# Reading a Nanobody Interface on an Acidic Helical Surface

The target was a metallohydrolase of the D-Ala-D-Ala carboxypeptidase family from Campylobacter jejuni, possibly one domain of a longer protein. Enzymes of this family cut peptides of the bacterial cell wall. The binder was a nanobody, a single antibody domain that meets its target mainly through three loops, CDR1, CDR2 and CDR3. Both chains are numbered sequentially from their first residue, so nanobody positions do not follow an antibody numbering scheme.

Target: MKNNPYFKESEFKCKCGKCELPQNVPSDELIDILCEIREHYNAPVIINSGYRCKEHNAEVGGAPKSQHTLGSAADFVVKGVKTEEVHQYVLNTYGERGLGIA

Starting nanobody: EVQLVESGGGVVQPGGSLRLSCVASRIILSERSTAWYRQTPGNQRDWLATIFERGVLQYADSVKGRFTVSRDNAKNTVYLQMNSLRPEDTALYYCRDIRTGYWGQGTLVTVSS

Predicted structure:
Amino acid sequence: MKNNPYFKESEFKCKCGKCELPQNVPSDELIDILCEIREHYNAPVIINSGYRCKEHNAEVGGAPKSQHTLGSAADFVVKGVKTEEVHQYVLNTYGERGLGIA
Amino acid sequence: EVQLVESGGGVVQPGGSLRLSCVASRIILSERSTAWYRQTPGNQRDWLATIFERGVLQYADSVKGRFTVSRDNAKNTVYLQMNSLRPEDTALYYCRDIRTGYWGQGTLVTVSS
């Protein structure tokens, strides 16, 4: 994971509890965007789901080629900001980058 | 379509200073976040500093106190002032527009005696 001011690798580990983050996961691009969102709202960004191994991804009903299995997706909330507002901001700002950011 | 052009790289002695520039076209840097990175051969690009939309500054620990980011809105330019340069600062330096993910082409900084 690239150096950054806000996030630790532990926040992105697969929820299965049995695997480690692959090398270069989360992607630099994902971390850059999450940091920009953190600064935009000036509020904690809480990662609900980051990397998923293929087994865990299947268990939660994820698509076989989910960007979570590639380390380029995260589900998150911004503390104190409504989910729909953050969702709209992400779509308007980053929607053309084709990332699994939610 | 979006272009970022870095300049100001060169050869300096240890302890010297350089100012790098990142000039943008087709985007307005004062309305978005710009980051500086550097890269040595065989390694990933290392984040150095970011200036956010509102002017908040963040620095990697390795450059804090030596490097300063500033922005000139009239020139649509972000600067990286590098002081107290060391041989390990030798690298290709890039700016990046965080919103689009686009990189500049890089400017080479060499610190050697």
């Amino acid at each position: 994971m690239k150096n950054n001011p806000y996030f630790k690798e532990s926040e992105f580990k697969c929820k299965c509890g049995k695997c480690e983050l692959p090398q270069n996961v989360p992607s630099d691009e994902l971390i850059d965007i999450l940091c920009e969102i953190r600064e935009h709202y000036n509020a904690p960004v809480i990662i609900n789901s980051g990397y998923r191994c293929k087994e865990h991804n299947a268990e939660v009903g994820g698509a076989p080629k989910s960007q979570h299995t590639l380390g380029s997706a995260a589900d998150f909330v911004v503390k104190g900001v409504k989910t729909e507002e953050v969702h709209q901001y992400v779509l308007n700002t980053y929607g053309e980058r084709g990332l699994g950011i939610a | 379509e979006v272009q970022l052009v870095e300049s100001g790289g060169g050869v300096v002695q240890p302890g010297g200073s350089l100012r790098l520039s990142c000039v943008a076209s087709r985007i307005i840097l004062s309305e978005r976040s710009t980051a500086w990175y550097r890269q040595t051969p065989g390694n990933q690009r290392d984040w150095l500093a970011t200036i956010f939309e509102r002017g908040v500054l963040q620095y990697a620990d390795s450059v804090k106190g030596r490097f300063t980011v500033s922005r000139d809105n009239a020139k649509n330019t972000v600067y990286l002032q590098m002081n107290s340069l060391r041989p390990e600062d030798t690298a290709l330096y890039y700016c990046r527009d965080i919103r689009t993910g686009y990189w500049g082409q890089g400017t080479l900084v060499t610190v050697s005696s």

The structures are predictions, and the binding labels were computed from the interfaces they show; nothing was measured.

The site was rich in charge. One target helix presented the acids Glu29, Asp32, Glu36 and Glu39, along with Ile33, Cys35 and His40. A second helix offered Tyr89, Asn92, Thr93 and Tyr94. Loops supplied Lys2 to Tyr6, Asn24 and the basic Arg97.

In the starting model, the nanobody's CDR1 residue Ser33 hydrogen-bonded to target Glu36 through both its backbone and its side chain. In CDR2, Phe52 lay against Glu39, Arg54 bonded to the backbone of Glu39, and Gln58 met Pro5 and Tyr6. In CDR3, Arg96 formed a salt bridge with Asp32, Ile98 rested on Asp32 and Glu36, and Arg99 lay against Thr93. Framework residues Tyr37 and Trp47 touched the Lys2 to Pro5 loop. Each variant below is compared with the parent, the best design up to that point.

## 1. I98L in CDR3

The first variant carried a single mutation, I98L. Its predicted affinity was lower than the parent's, so Ile98 was kept. In the parent, this nanobody residue packed against target Asp32 and Glu36, while its backbone hydrogen-bonded to Arg97. The model did not place Leu98 with confidence, so its new contacts are unknown. Leucine matches isoleucine in size and greasiness, which suggests that the shape of the side chain mattered here.

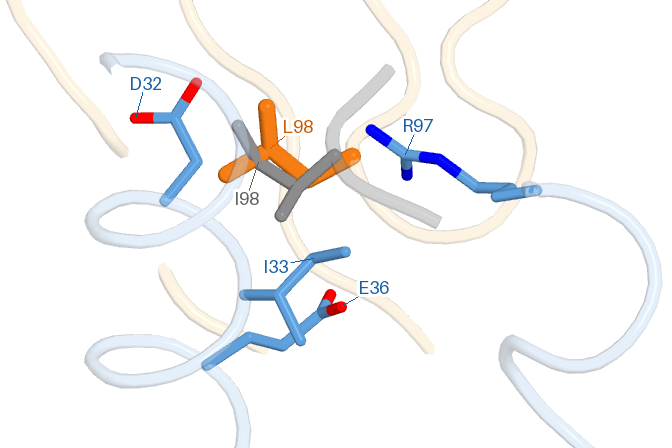
I98L in close-up, with the old side chain in gray, the new one in orange and target residues Asp32, Ile33, Glu36 and Arg97 in blue. In every panel, a dashed line is a polar contact in that particular model; the description keeps to bonds found in a majority of the models.

## 2. S33K in CDR1

Here the mutation was S33K, and it was predicted to diminish binding severely; the parent stood. Ser33 had made two kinds of hydrogen bond to target Glu36, one from its backbone and one from its side chain, and had packed against the same residue. Lysine's position was uncertain in the model. Its positive charge might have been expected to suit Glu36, so the large loss hints that a long side chain was hard to accommodate where a small one had sat.

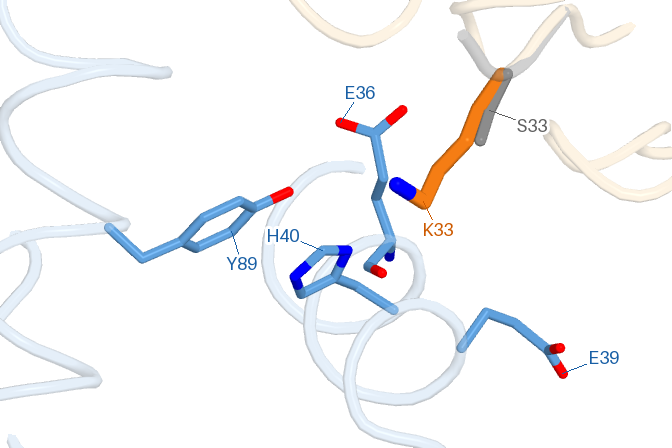
S33K laid onto the earlier design's pose, near target residues Glu36, Glu39, His40 and Tyr89.

## 3. I98A and R99Y in CDR3

This variant combined two neighboring mutations, I98A and R99Y. Predicted affinity was much lower, and neither change was carried forward. Ile98 had covered parts of target Asp32 and Glu36, and Arg99 had packed on Thr93; the backbones of both had bonded to Arg97. Neither replacement was placed reliably. Alanine offers far less surface than isoleucine, a likely contributor, but the two mutations arrived together and their shares cannot be separated.

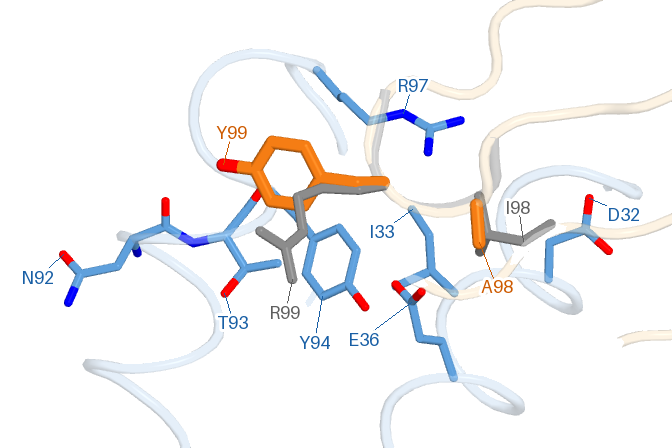
I98A and R99Y laid onto the earlier design's pose, with target residues Asp32, Ile33, Glu36, Asn92, Thr93, Tyr94 and Arg97.

## 4. S33Y in CDR1

The mutation S33Y returned to the CDR1 serine, this time with a large aromatic side chain. Binding was predicted to fall sharply, and Ser33 stayed. The parent serine still held its hydrogen bonds and close packing with target Glu36, whereas the contacts of Tyr33 could not be read from the model. Tyrosine can also form hydrogen bonds, so lost polarity is not an obvious explanation; its bulk is the likelier problem, as it may have been for lysine.

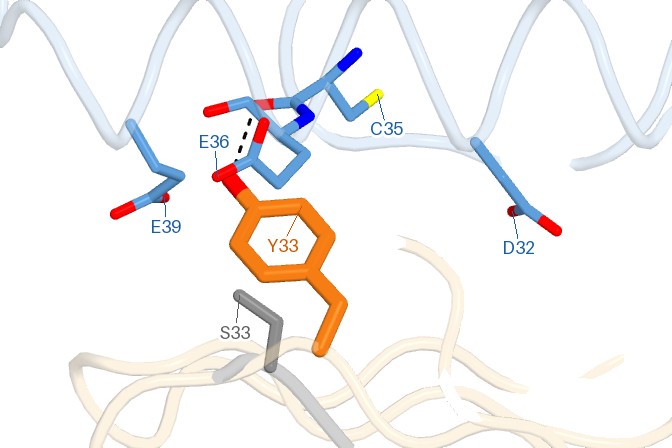
S33Y in close-up, beside target residues Asp32, Cys35, Glu36 and Glu39.

## 5. Q58R in CDR2 and R96K in CDR3

Two mutations on separate loops, Q58R and R96K, were made together. The pair was predicted to boost binding, and this variant became the new parent. Arg58 kept the old glutamine's packing on target Pro5 and its hydrogen bond to Tyr6, and added a salt bridge with Glu39. Lys96 paired with Glu29 as well as Asp32, and the earlier crowding of like charges near Arg97 was no longer seen. Phe52 also gained packing on Glu36. Added pairing between opposite charges probably helped, though this variant alone cannot say which mutation did more.

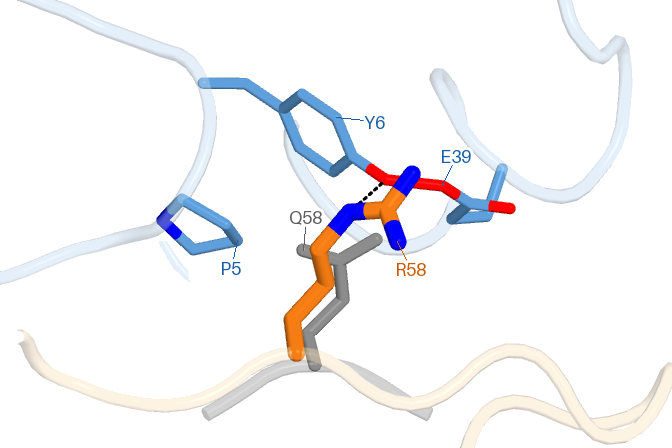
Q58R in close-up, with target residues Pro5, Tyr6 and Glu39.

## 6. E31I in CDR1

E31I exchanged an acidic CDR1 side chain for a greasy one. Predicted affinity was lower, and the parent kept Glu31. Neither residue made a lasting contact with the target, so the modelled interface does not account for the loss.

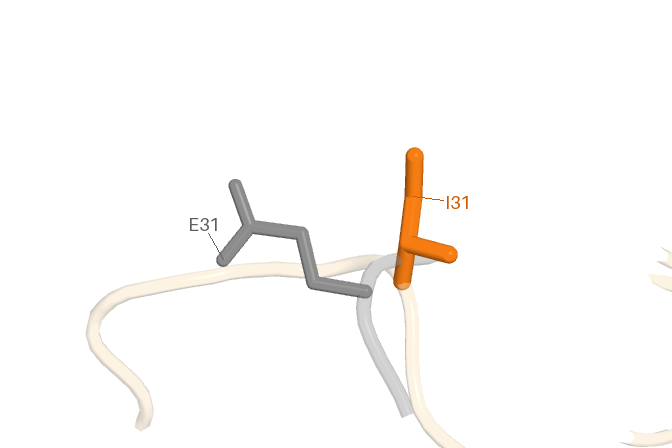
E31I in close-up, with no target residue near enough to be drawn.

## 7. R99W and G101H in CDR3

The next variant carried R99W and G101H, both in CDR3. It was predicted to bind far more weakly than the parent, which was retained. Arg99 had packed on target Thr93 and bonded through its backbone to Arg97, while Gly101 had made only slight contact with Glu29 and Arg97. Neither new side chain had a dependable position. Both replacements are bulky, and size may have been the difficulty, but the variant does not show which one did the harm.

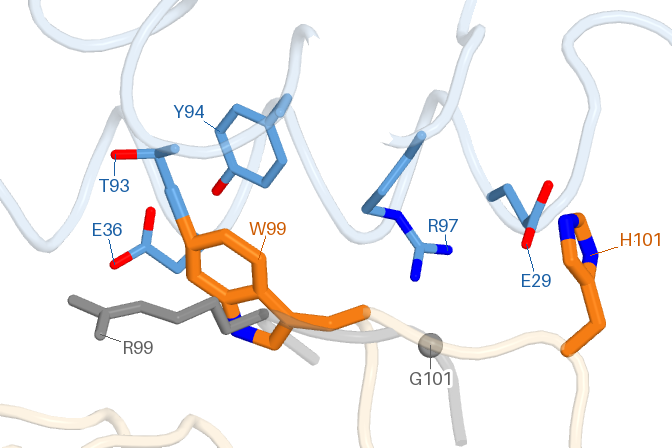
R99W and G101H in close-up, around target residues Glu29, Glu36, Thr93, Tyr94 and Arg97.

## 8. L57I in CDR2

L57I swapped one greasy CDR2 residue for another of equal size. The variant had a higher predicted affinity and replaced the parent, so Ile57 was carried forward. Neither leucine nor isoleucine held a steady contact with the target. The benefit must therefore have come from something the contacts do not reveal.

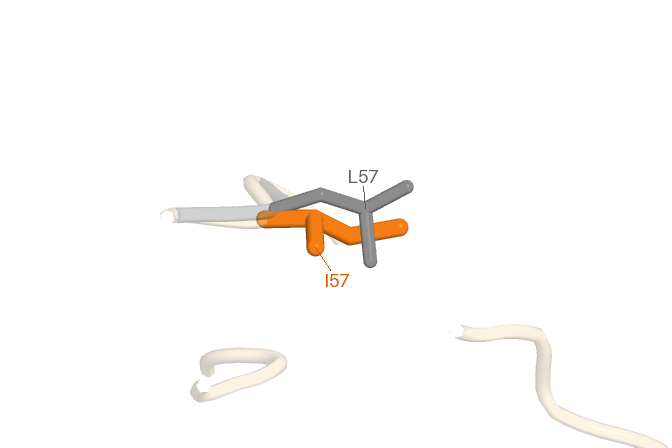
L57I in close-up, with no target residue near enough to be drawn.

## 9. K96R in CDR3

This variant tested K96R, restoring arginine at position 96 while Arg58 and Ile57 remained. Predicted affinity dropped heavily, and Lys96 was kept. Arg96 still formed salt bridges with target Glu29 and Asp32, but it again lay close to the like-charged Arg97. Elsewhere, Ser33 lost its contacts with Glu36, and nanobody Glu53 came near that same acid, although Arg54 gained a hydrogen bond to the backbone of Glu39. Repulsion from Arg97 is a reasonable explanation for lysine's advantage. The result also suggests that R96K contributed to the earlier paired gain.

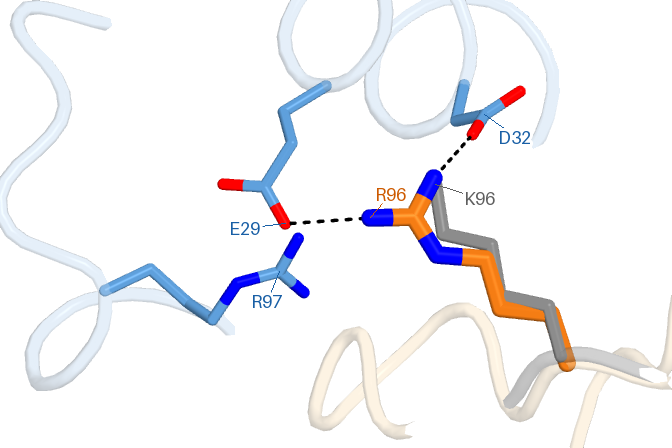
K96R in close-up, with target residues Glu29, Asp32 and Arg97.

## 10. K96V in CDR3

With K96V, the same position received a neutral, greasy side chain. Binding was predicted to weaken greatly, and the parent remained in place. Lys96 had bridged two target acids, Glu29 and Asp32. Valine's placement was unclear, but it carries no charge and cannot form either salt bridge, which probably explains much of the loss.

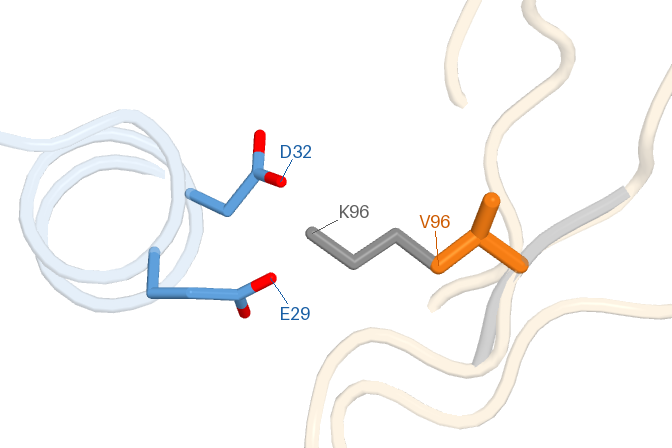
K96V laid onto the earlier design's pose, with target residues Glu29 and Asp32.

## 11. G101P in CDR3

G101P replaced a flexible glycine with rigid proline. Predicted affinity was much lower, and Gly101 was retained. The residue's own contacts changed little: glycine had lightly touched target Glu29 and Arg97, and proline touched only Arg97. The larger changes lay elsewhere, as Lys96 lost both salt bridges and Ser33 lost its backbone hydrogen bond to Glu36. Proline's rigidity may have disturbed the loop that positions Lys96.

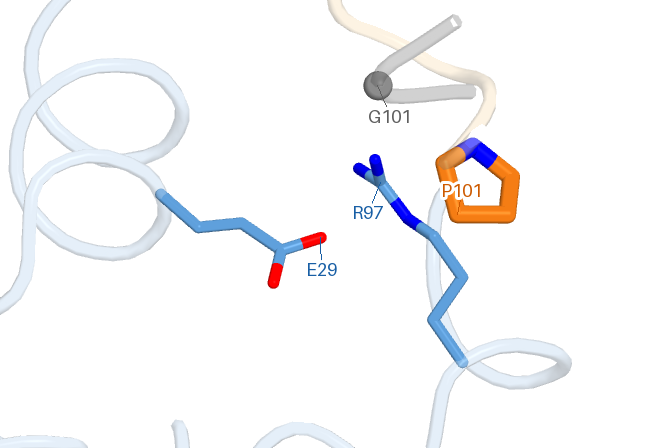
G101P in close-up, with target residues Glu29 and Arg97.

## 12. E53K in CDR2

E53K reversed the charge of a CDR2 side chain. The mutation was predicted to boost binding, and the variant became the parent. Glu53 had hydrogen-bonded to target His40. Lys53 kept that bond, packed on His40, reached Tyr89 with another hydrogen bond and formed a salt bridge with Glu36. Ser33 lost its firm contacts with Glu36 in the same model, yet the overall prediction still improved. A positive charge beside an acid is the likely advantage.

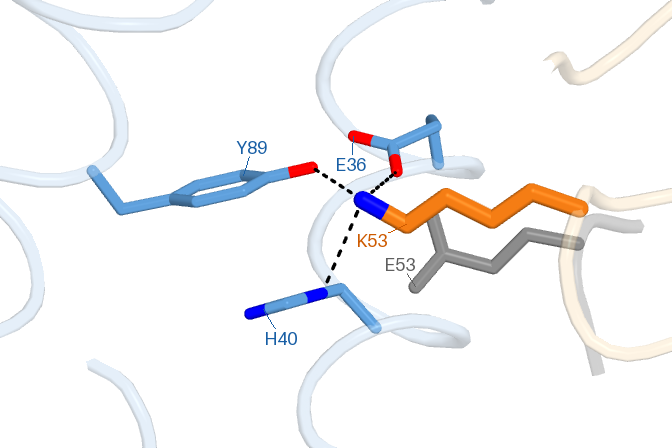
E53K in close-up, with target residues Glu36, His40 and Tyr89.

## 13. S33D in CDR1

S33D placed an acid at the CDR1 position. The variant was predicted to bind much less well, so Ser33 persisted. In this parent, the serine only grazed target Glu36, and the model gave no trustworthy position for Asp33. Two negative charges near each other would tend to repel, a plausible reason for the loss.

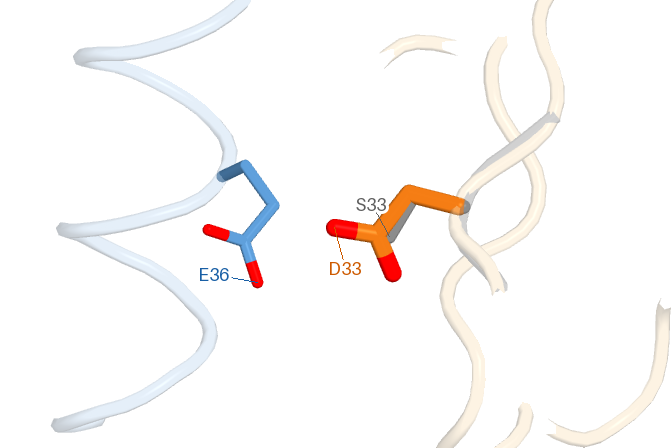
S33D laid onto the earlier design's pose, near target residue Glu36.

## 14. T100E in CDR3

The mutation T100E introduced a negative charge in CDR3. It was predicted to diminish binding by a large margin, and Thr100 was kept. The threonine had made only a glancing contact with target Arg97. An acid might have been expected to pair with that arginine, but Glu100 was not confidently placed, and the contacts offer no clear reason for the result.

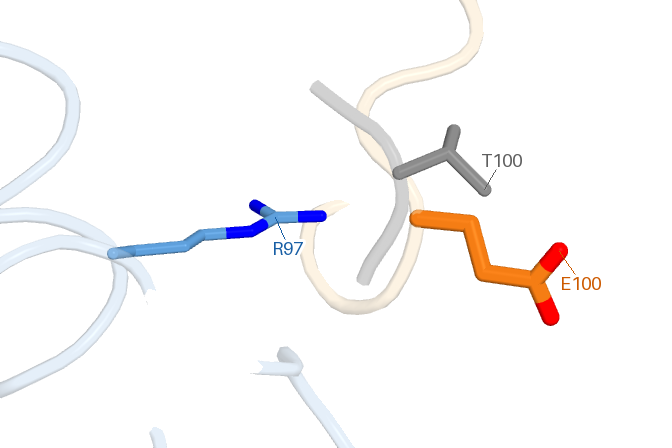
T100E in close-up, near target residue Arg97.

## 15. R99N in CDR3

R99N tested position 99 by itself, with a shorter, neutral side chain. Predicted affinity was lower, though the drop was not among the severe ones, and Arg99 stayed. The arginine had packed on target Thr93 and bonded through its backbone to Arg97. Asn99 made only light contact with Thr93, Tyr94 and Arg97. Its smaller size probably left it less able to cover this part of the surface.

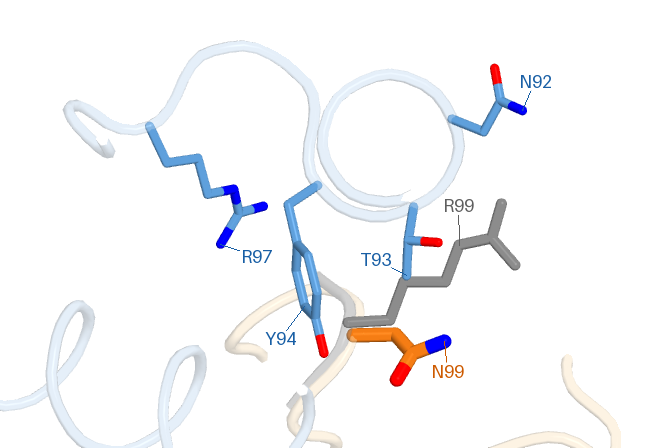
R99N in close-up, among target residues Asn92, Thr93, Tyr94 and Arg97.

## 16. K53Y in CDR2 and I98L in CDR3

K53Y and I98L were introduced together. The double variant had a much lower predicted affinity, and the parent held. Lys53 had bridged target Glu36, bonded to His40 and Tyr89, and packed on His40; Ile98 had packed on Asp32 and Glu36. Neither new side chain was clearly placed. Tyrosine lacks lysine's positive charge and so could not replace the salt bridge, but the pair does not reveal how much that cost.

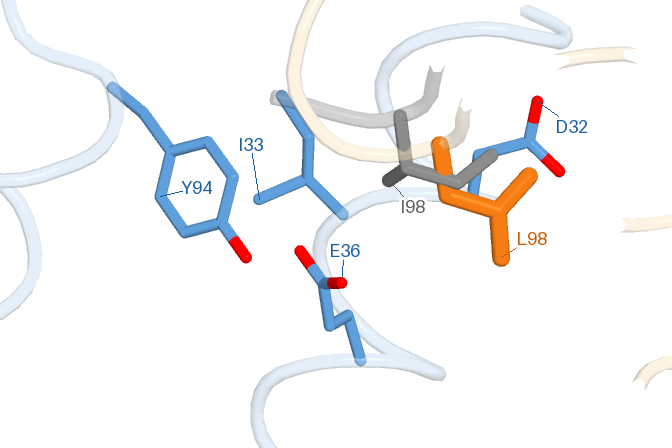
I98L from the double variant in close-up, with target residues Asp32, Ile33, Glu36 and Tyr94.

## 17. I98L in CDR3

I98L was then tested alone in the same parent. Predicted affinity again fell by a large margin, and Ile98 was retained. The isoleucine's packing on target Asp32 and Glu36 gave way to an uncertain leucine position. As in the first variant, similar size and greasiness point to side-chain shape as the probable issue. This mutation alone was enough for a large predicted loss, leaving the separate effect of K53Y unresolved.

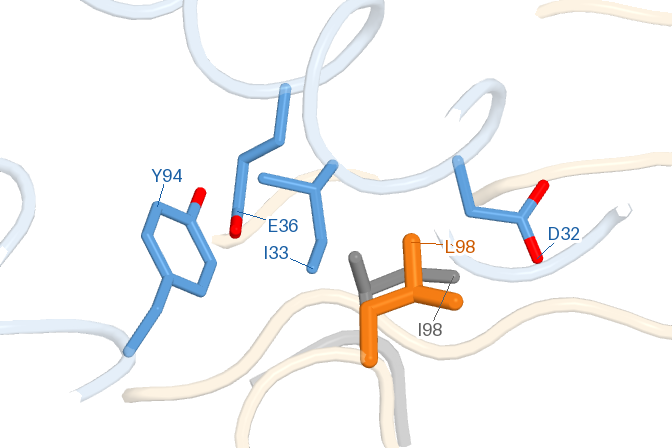
I98L alone in close-up, with target residues Asp32, Ile33, Glu36 and Tyr94.

## The final design and what this target wants

The best design overall was the parent that emerged from E53K. It carried Q58R, R96K, L57I and E53K, and its predicted affinity was far higher than that of the starting nanobody. Confidence in the modelled interface was moderate.

Final nanobody: EVQLVESGGGVVQPGGSLRLSCVASRIILSERSTAWYRQTPGNQRDWLATIFKRGVIRYADSVKGRFTVSRDNAKNTVYLQMNSLRPEDTALYYCKDIRTGYWGQGTLVTVSS

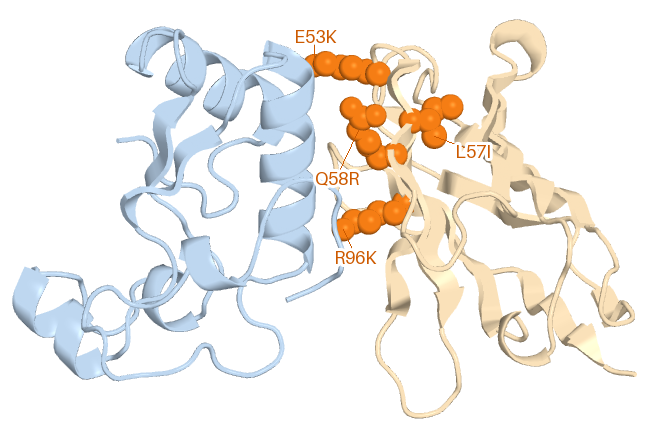
The whole final complex, with the target in pale blue, the nanobody in pale orange and the side chains that differ from the start as orange spheres.

The predictions favor a binder that answers the target's acidic helix with well-placed positive charge. At position 96, lysine suits Glu29 and Asp32; arginine makes the same pairings but sits near Arg97, and valine offers no charge. At position 53, lysine is preferred to glutamate beside Glu36 and His40. Arginine at position 58 is promising because it can reach Glu39 while still meeting Pro5 and Tyr6, though its benefit was never isolated.

Charge is not sufficient by itself. Position 33 favors a small, polar serine: lysine, tyrosine and aspartate were all predicted to be much worse, even though serine's contacts with Glu36 could fade without spoiling the design. Position 98 calls for isoleucine against Asp32 and Glu36, and even leucine is a poor substitute. Arginine is the best-supported choice at 99, where asparagine alone was worse; tyrosine and tryptophan were tried only alongside other mutations.

Near Arg97, the predictions favor keeping Thr100 over glutamate and Gly101 over proline, while histidine at 101 remains unseparated from its partner. Away from direct contact, Glu31 and Ile57 are also preferred, for reasons the interface does not show. The broad lesson is to match the acids with positive charge, keep CDR3 close to its working form, and avoid bulk or added negative charge beside Glu36.